The target is a LysR family transcriptional regulator from an unclassified Pseudomonas. Its site combines an arginine-rich helical surface with neighboring strand and loop segments that carry glutamates.

Target sequence: MSLSNLAALRFFNVAAQTQSFVKAAQLLNVTHGAVSRQVRLLEQSLGLELFERRNRAIFLNAAGHTLYQATAPLFEQLHRTIDQLKQHVQDGVRVVS

The binder is an antibody Fv, numbered sequentially along each chain.

Starting sequences: VH: DVQLQESGPSLVKPSQTLSLTCSVTGDSITRGYWSWIRKFPGNRLEYMGYVNYGGSTYYNPSLKSRISITRDTSKNQYYLDLNSVTTEDTATYYCANGLFNYWGQGTLVTVSA VL: DIVLTQSPATLSVTPGNSVSLSCRASQSDDDIVHWYQQKSHESPRLLIKATDTRDSGIPSRFSGSGSGTDFTLSINSVETEDFGMYFCQQSDDDPKTFGGGTKLEIK

The predicted pose of the binder on its target:
Amino acid sequence: MSLSNLAALRFFNVAAQTQSFVKAAQLLNVTHGAVSRQVRLLEQSLGLELFERRNRAIFLNAAGHTLYQATAPLFEQLHRTIDQLKQHVQDGVRVVS
Amino acid sequence: DVQLQESGPSLVKPSQTLSLTCSVTGDSITRGYWSWIRKFPGNRLEYMGYVNYGGSTYYNPSLKSRISITRDTSKNQYYLDLNSVTTEDTATYYCANGLFNYWGQGTLVTVSA
Amino acid sequence: DIVLTQSPATLSVTPGNSVSLSCRASQSDDDIVHWYQQKSHESPRLLIKATDTRDSGIPSRFSGSGSGTDFTLSINSVETEDFGMYFCQQSDDDPKTFGGGTKLEIK
């Protein structure tokens, strides 16, 4: 529930979407090690691994799937809200109804 | 408080199967990952494999088909079987959780004629 | 397999002095390492997780750093209780692997 856990949840969400720490790092504009670090720290704080690592690939496990299903809609809603705010500011248009 | 404890024989003859038990308290083996690691004379550590929350396993390829990791969820125990042992399998055997922040005390197994 | 090479194999130090232990990974893909302490007749104890983060209850004289293939465990002002074996470990590519260890001993 801390702010540090929120940042790690964002990194986890992108890693879960891509099932690749490399692709997640690219999307987040950070290093692969930064994603790995944040995911491991989240796992340690929960006491549960969230991924399986097989043949140099990652896959969500049962705990990871549960966490992703709970958190992904929240980040999606947050993104939509931020995008809406940016669009209204950039357009400079006020709609009074 | 998660605790792990290894048990089994301390002496095994060459060509036999080494069989160990890890007893887990303070957590359920139906959650997370449960591993076996061994430490050879000379302090080299080798990750052997795991059994996970659903009973699926992973084995280090270095052990080929000699290794089997099983579990009994009603006893909250998981097991190591290592077949066809040689003197090179003499080591201290540890059980540990998947995050390696809880380890058993270790049990020395000597393979000797 | 990722090979983790630790150096030196043995490090002799007078209590109160500071030391650095090295871990080098065979592949340079910005992985992370974890550090464990093992004293005589004890099981390994997690010290540093994810390269630079101390585990709960670990004294602040222990710190970790590194990136790429080069990782370091630093111990400021070594205490007599710190003597023993130190291992680095990676879980980012299966099989999980450990370094060969550094023995920290009294000078």

All structures and outcomes here are computed predictions, unverified by measurement. Each candidate is compared with the parent sequence, the best design so far.

## Candidate 1

Problem: Can I order light-chain H34Q+D92Y without losing binding?

Solution: Yes, predicted binding improves, and both mutations carry forward. In CDR-L3, Asp92 only grazes the target, whereas Tyr92 lies against target Phe21, His32 and Arg53, hydrogen bonding to His32 and, through its backbone, Arg53. Gln34 gives up most of histidine's contact with target Arg40. Neither mutation's contribution is isolated.

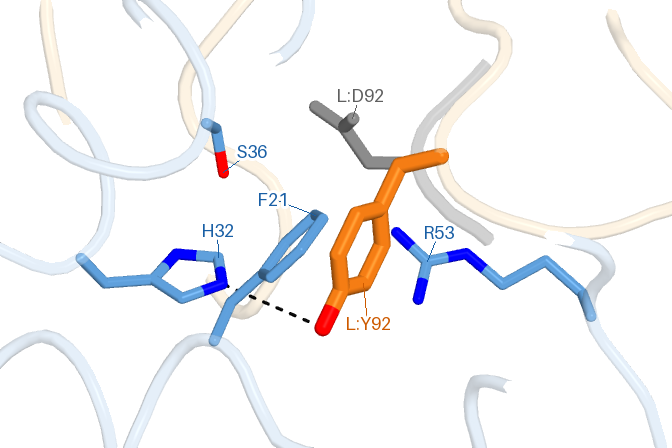
Light-chain D92Y (old side chain gray, new orange) with target Phe21, His32, Ser36 and Arg53 (blue). These views use one predicted model apiece and draw its polar contacts as dashes; a bond that most other predictions lack is treated as absent in the text.

## Candidate 2

Problem: What would you expect from heavy-chain Y33P+N52S?

Solution: Expect much weaker binding, with no reliable pose. Tyr33 in CDR-H1 and Asn52 in CDR-H2 both hydrogen bond to target Glu52. Proline cannot donate such a bond, and serine may be too short.

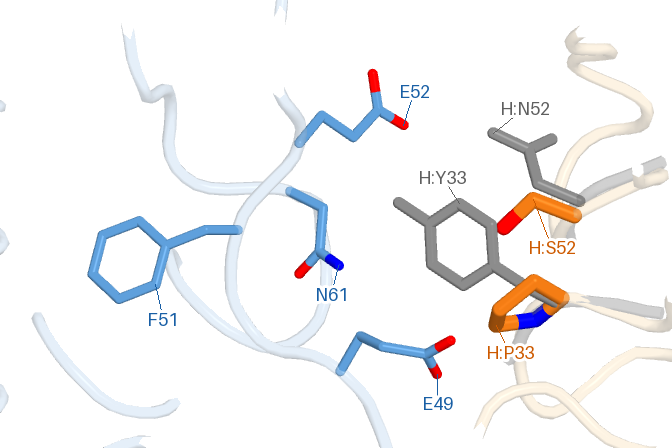
Heavy-chain Y33P+N52S overlaid on the parent pose, with target Glu49, Glu52 and Asn61.

## Candidate 3

Problem: Does light-chain D29A leave binding intact?

Solution: No, predicted binding falls sharply, and docking becomes uncertain. Asp29 in CDR-L1 hydrogen bonds to target His32 through its backbone, which alanine also has, so this contact does not explain the loss.

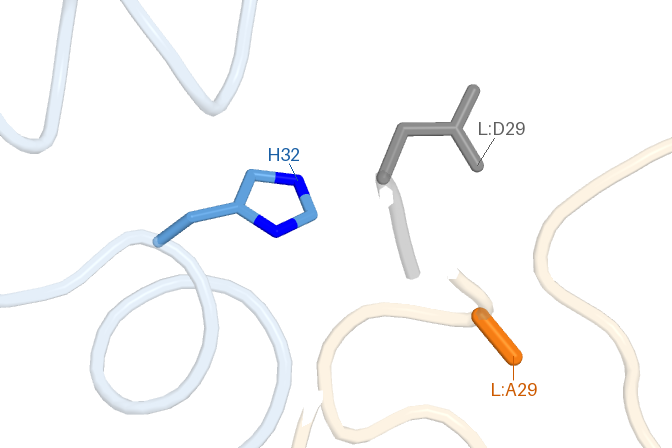
Light-chain D29A overlaid on the parent pose, with target His32.

## Candidate 4

Problem: Can I safely order heavy-chain Y33A?

Solution: No, modelled binding drops steeply, leaving no convincing complex. Tyr33 rests against target Glu49 and Glu52 and hydrogen bonds to Glu52 and Asn61. Alanine lacks both ring and hydroxyl, probably removing an anchor.

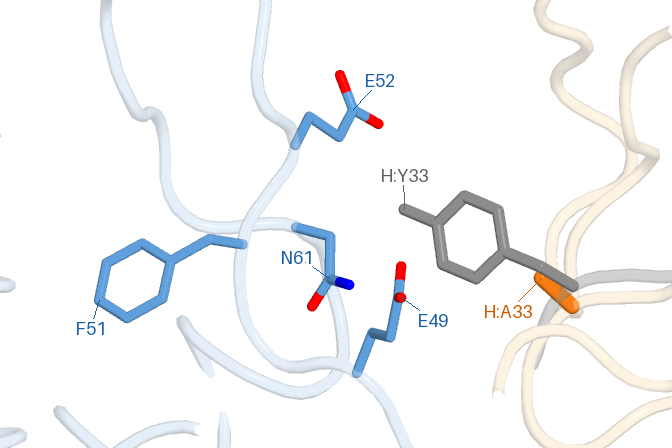
Heavy-chain Y33A with target Glu49, Glu52 and Asn61.

## Candidate 5

Problem: What should light-chain D52S do?

Solution: Expect far weaker binding and an uncertain pose. Asp52 in CDR-L2 forms a salt bridge with target Arg37. Serine is polar but neutral, suggesting that the charge matters.

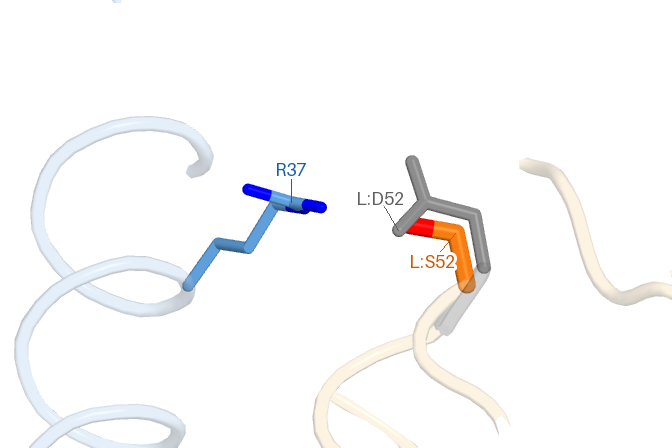
Light-chain D52S overlaid on the parent pose, with target Arg37.

## Candidate 6

Problem: Does heavy-chain L99H preserve binding?

Solution: No, predicted binding is badly impaired, with no dependable placement. Leu99 in CDR-H3 nestles against target Glu43, Gln44, Gly47, Leu48 and Glu49. Histidine's flat, polar ring may fit this patch less well than a branched hydrocarbon.

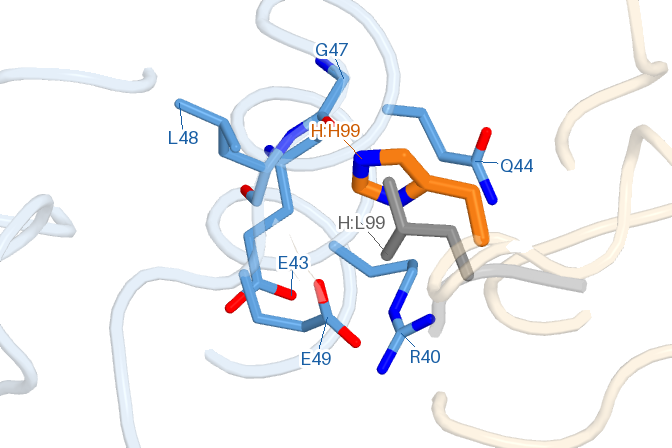
Heavy-chain L99H overlaid on the parent pose, with target Glu43, Gln44 and Leu48.

## Candidate 7

Problem: Can I introduce light-chain A50G without worry?

Solution: No, computed binding drops greatly, and the pose is unresolved. Ala50 in CDR-L2 sits against target Arg37, Arg40 and Leu41. Glycine removes the methyl group and adds flexibility, either of which could spoil the fit.

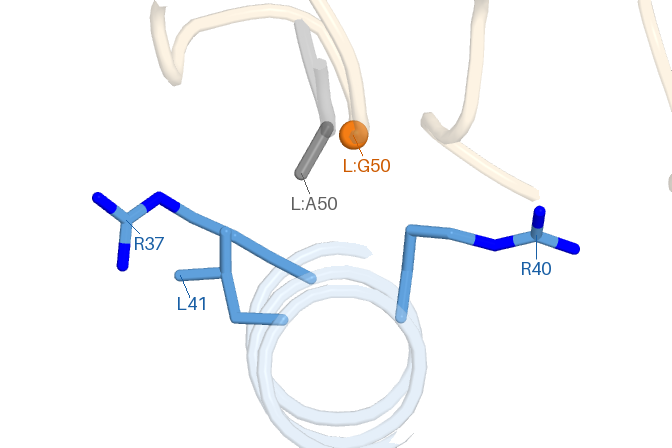
Light-chain A50G overlaid on the parent pose, with target Arg37, Arg40 and Leu41.

## Candidate 8

Problem: What would you expect from heavy-chain L99Y + light-chain Q34E?

Solution: Expect much weaker binding, without a credible pose. Tyrosine may be too bulky for Leu99's place beside target Gln44 and Gly47. Glutamate adds charge where Gln34 only brushes target Arg40. Either mutation could be responsible.

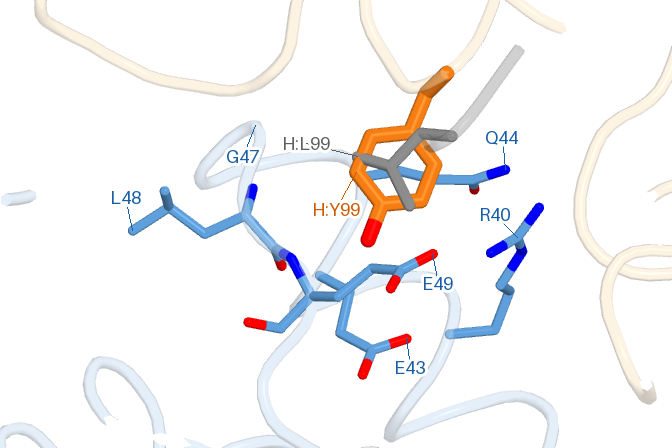
Heavy-chain L99Y with target Arg40, Gln44 and Gly47.

## Candidate 9

Problem: Does light-chain I32D leave binding intact?

Solution: No, predicted binding suffers heavily, and no clear pose emerges. Ile32 in CDR-L1 leans on target Ser36, Arg37 and Arg40. Aspartate complements arginine's charge, but arginine also has a hydrocarbon stem, and nonpolar packing seems more valuable here.

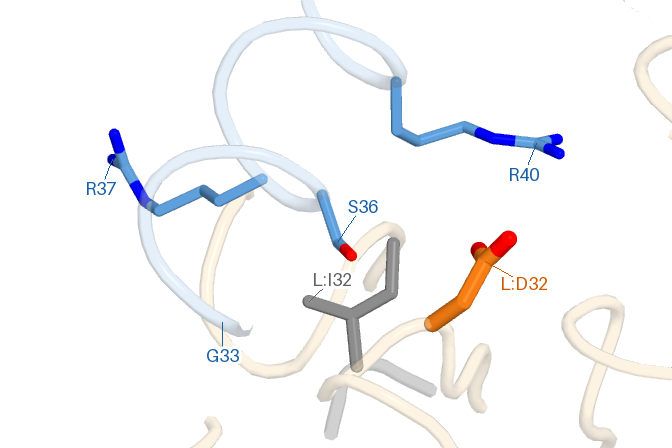
Light-chain I32D overlaid on the parent pose, with target Ser36, Arg37 and Arg40.

## Candidate 10

Problem: Can I safely order heavy-chain R31V+Y33R?

Solution: No, modelled binding is far weaker, and docking is unreliable. Arg31 hardly reaches target Leu48, while Tyr33 hydrogen bonds to target Glu52 and Asn61. Losing tyrosine is a plausible cause, though this pair cannot establish it.

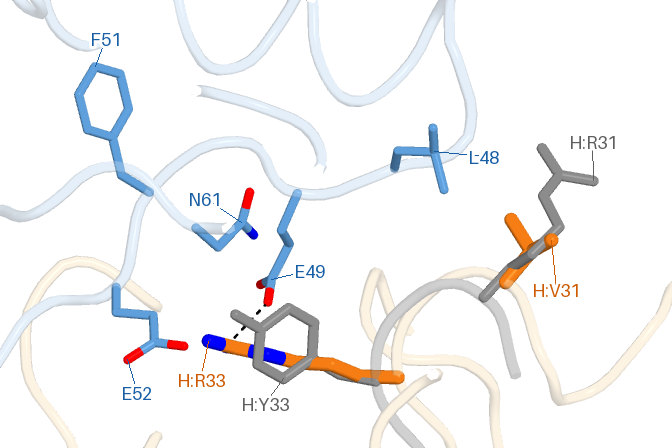
Heavy-chain R31V+Y33R with target Leu48, Glu52 and Asn61.

## Candidate 11

Problem: What should light-chain Q27W do?

Solution: Expect stronger binding, so this mutation joins the parent sequence. Gln27 in CDR-L1 has no consistent target contact, but Trp27 settles against target Arg56, which also gains packing from light-chain Asp93. Aromatic rings often pair well with arginine, which may explain the gain.

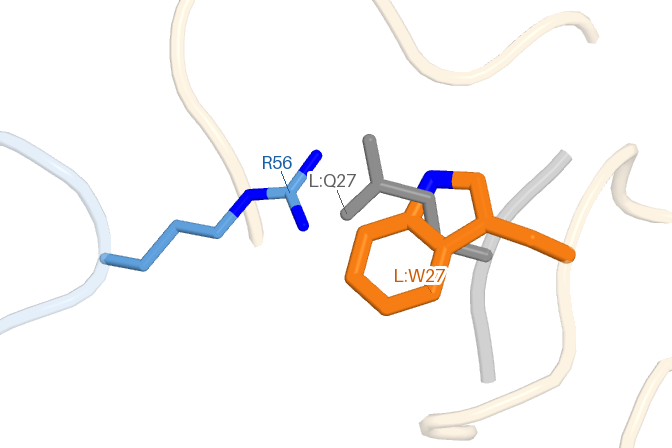
Light-chain Q27W with target Arg56.

## Candidate 12

Problem: Does light-chain Y92V preserve binding?

Solution: Yes, predicted binding improves, and valine is kept. In the current parent sequence, Tyr92 just lies against target His32. Val92 instead hydrogen bonds through its backbone to target Arg53, while light-chain Asp30 gains hydrogen bonds to target Thr31 and Gly33.

The smaller residue may let the loops reseat, although light-chain Trp27 and Asp31 lose their packing against target Arg56 and His32, respectively.

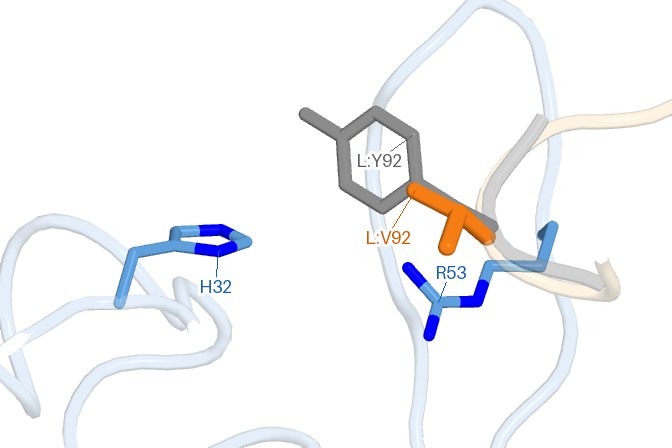
Light-chain Y92V with target His32 and Arg53.

## Candidate 13

Problem: Can I order heavy-chain G32A + light-chain D94S without losing binding?

Solution: No, predicted binding falls steeply, with no trustworthy pose. Gly32 skims target Leu48 and Glu49, and Asp94 rests against target Arg53. Alanine might strain CDR-H1, or serine might forfeit a charge attraction; the effects cannot be separated.

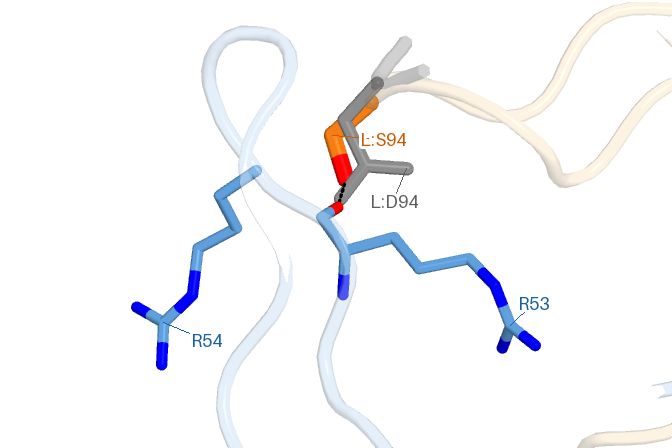
Light-chain D94S with target Arg53 and Arg54.

## Candidate 14

Problem: What would you expect from light-chain D30S+D94N?

Solution: Expect weaker binding. Ser30 loses aspartate's hydrogen bonds to target Thr31, His32 and Gly33, while Asn94 trades packing against target Arg53 for a hydrogen bond to its backbone. Heavy-chain Leu99 also loses its backbone bond to target Glu49. Light-chain Trp27 and Asp31 gain contacts with target Arg56 and Gly33, respectively, but apparently cannot compensate.

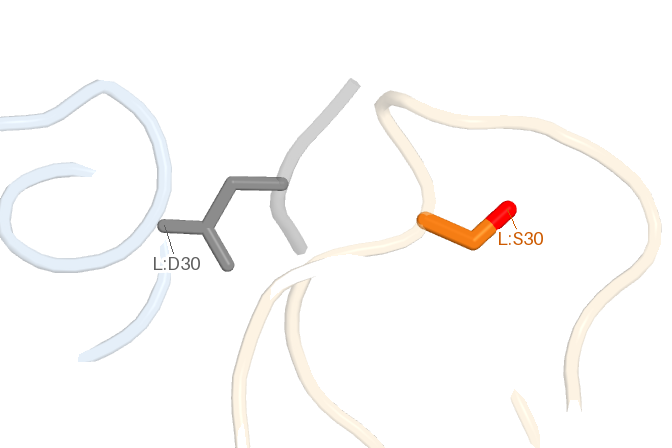
Light-chain D30S, with the parent binder overlaid on the new pose.

## Candidate 15

Problem: Does heavy-chain Y33R alone leave binding intact?

Solution: No, predicted binding is much weaker. Arg33 makes a salt bridge with target Glu49 but loses tyrosine's hydrogen bonds to target Glu52 and Asn61. Heavy-chain Asn52 and Leu99 also lose their bonds to target Glu52 and Glu49, respectively. Matching the charge seems a poor substitute for that network.

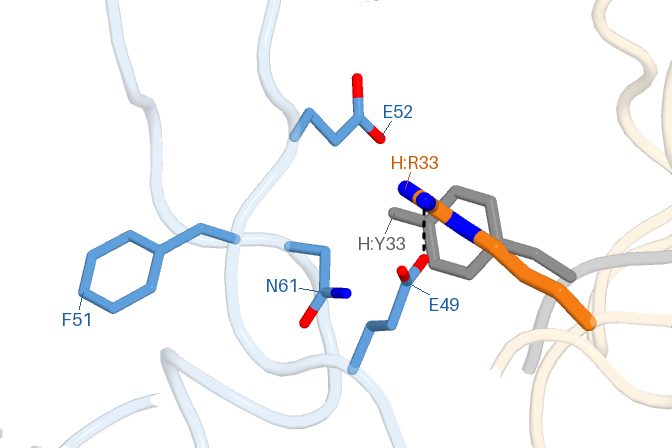
Heavy-chain Y33R with target Glu49, Glu52 and Asn61.

## What the predictions favor

The best design is candidate 12, carrying light-chain Q27W+H34Q+D92V, with far better predicted binding than the start.

Final sequences: VH: DVQLQESGPSLVKPSQTLSLTCSVTGDSITRGYWSWIRKFPGNRLEYMGYVNYGGSTYYNPSLKSRISITRDTSKNQYYLDLNSVTTEDTATYYCANGLFNYWGQGTLVTVSA VL: DIVLTQSPATLSVTPGNSVSLSCRASWSDDDIVQWYQQKSHESPRLLIKATDTRDSGIPSRFSGSGSGTDFTLSINSVETEDFGMYFCQQSVDDPKTFGGGTKLEIK

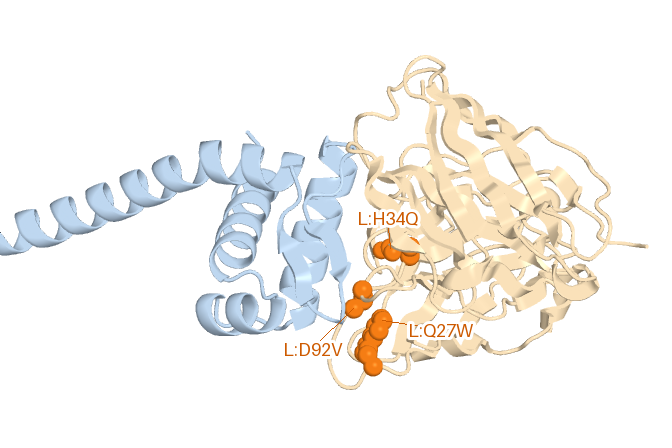
The final complex, with the target pale blue, the binder pale orange and the changed side chains as orange spheres.

On the heavy chain, the predictions favor Tyr33's ring and hydroxyl, with Asn52 as a fellow hydrogen bond donor to target Glu52, and a branched, nonpolar Leu99.

On the light chain, they favor nonpolar Ile32 and Ala50 against the target helix, acidic Asp52 opposite target Arg37, and keeping Asp29, Asp30 and Asp94, though the last two are changed only in combinations. Tryptophan is preferred to glutamine at 27, even though its contact does not persist, and compact valine to tyrosine at 92.

The predictions argue against trimming close-packed side chains or replacing them with charged ones merely because an opposite charge lies nearby.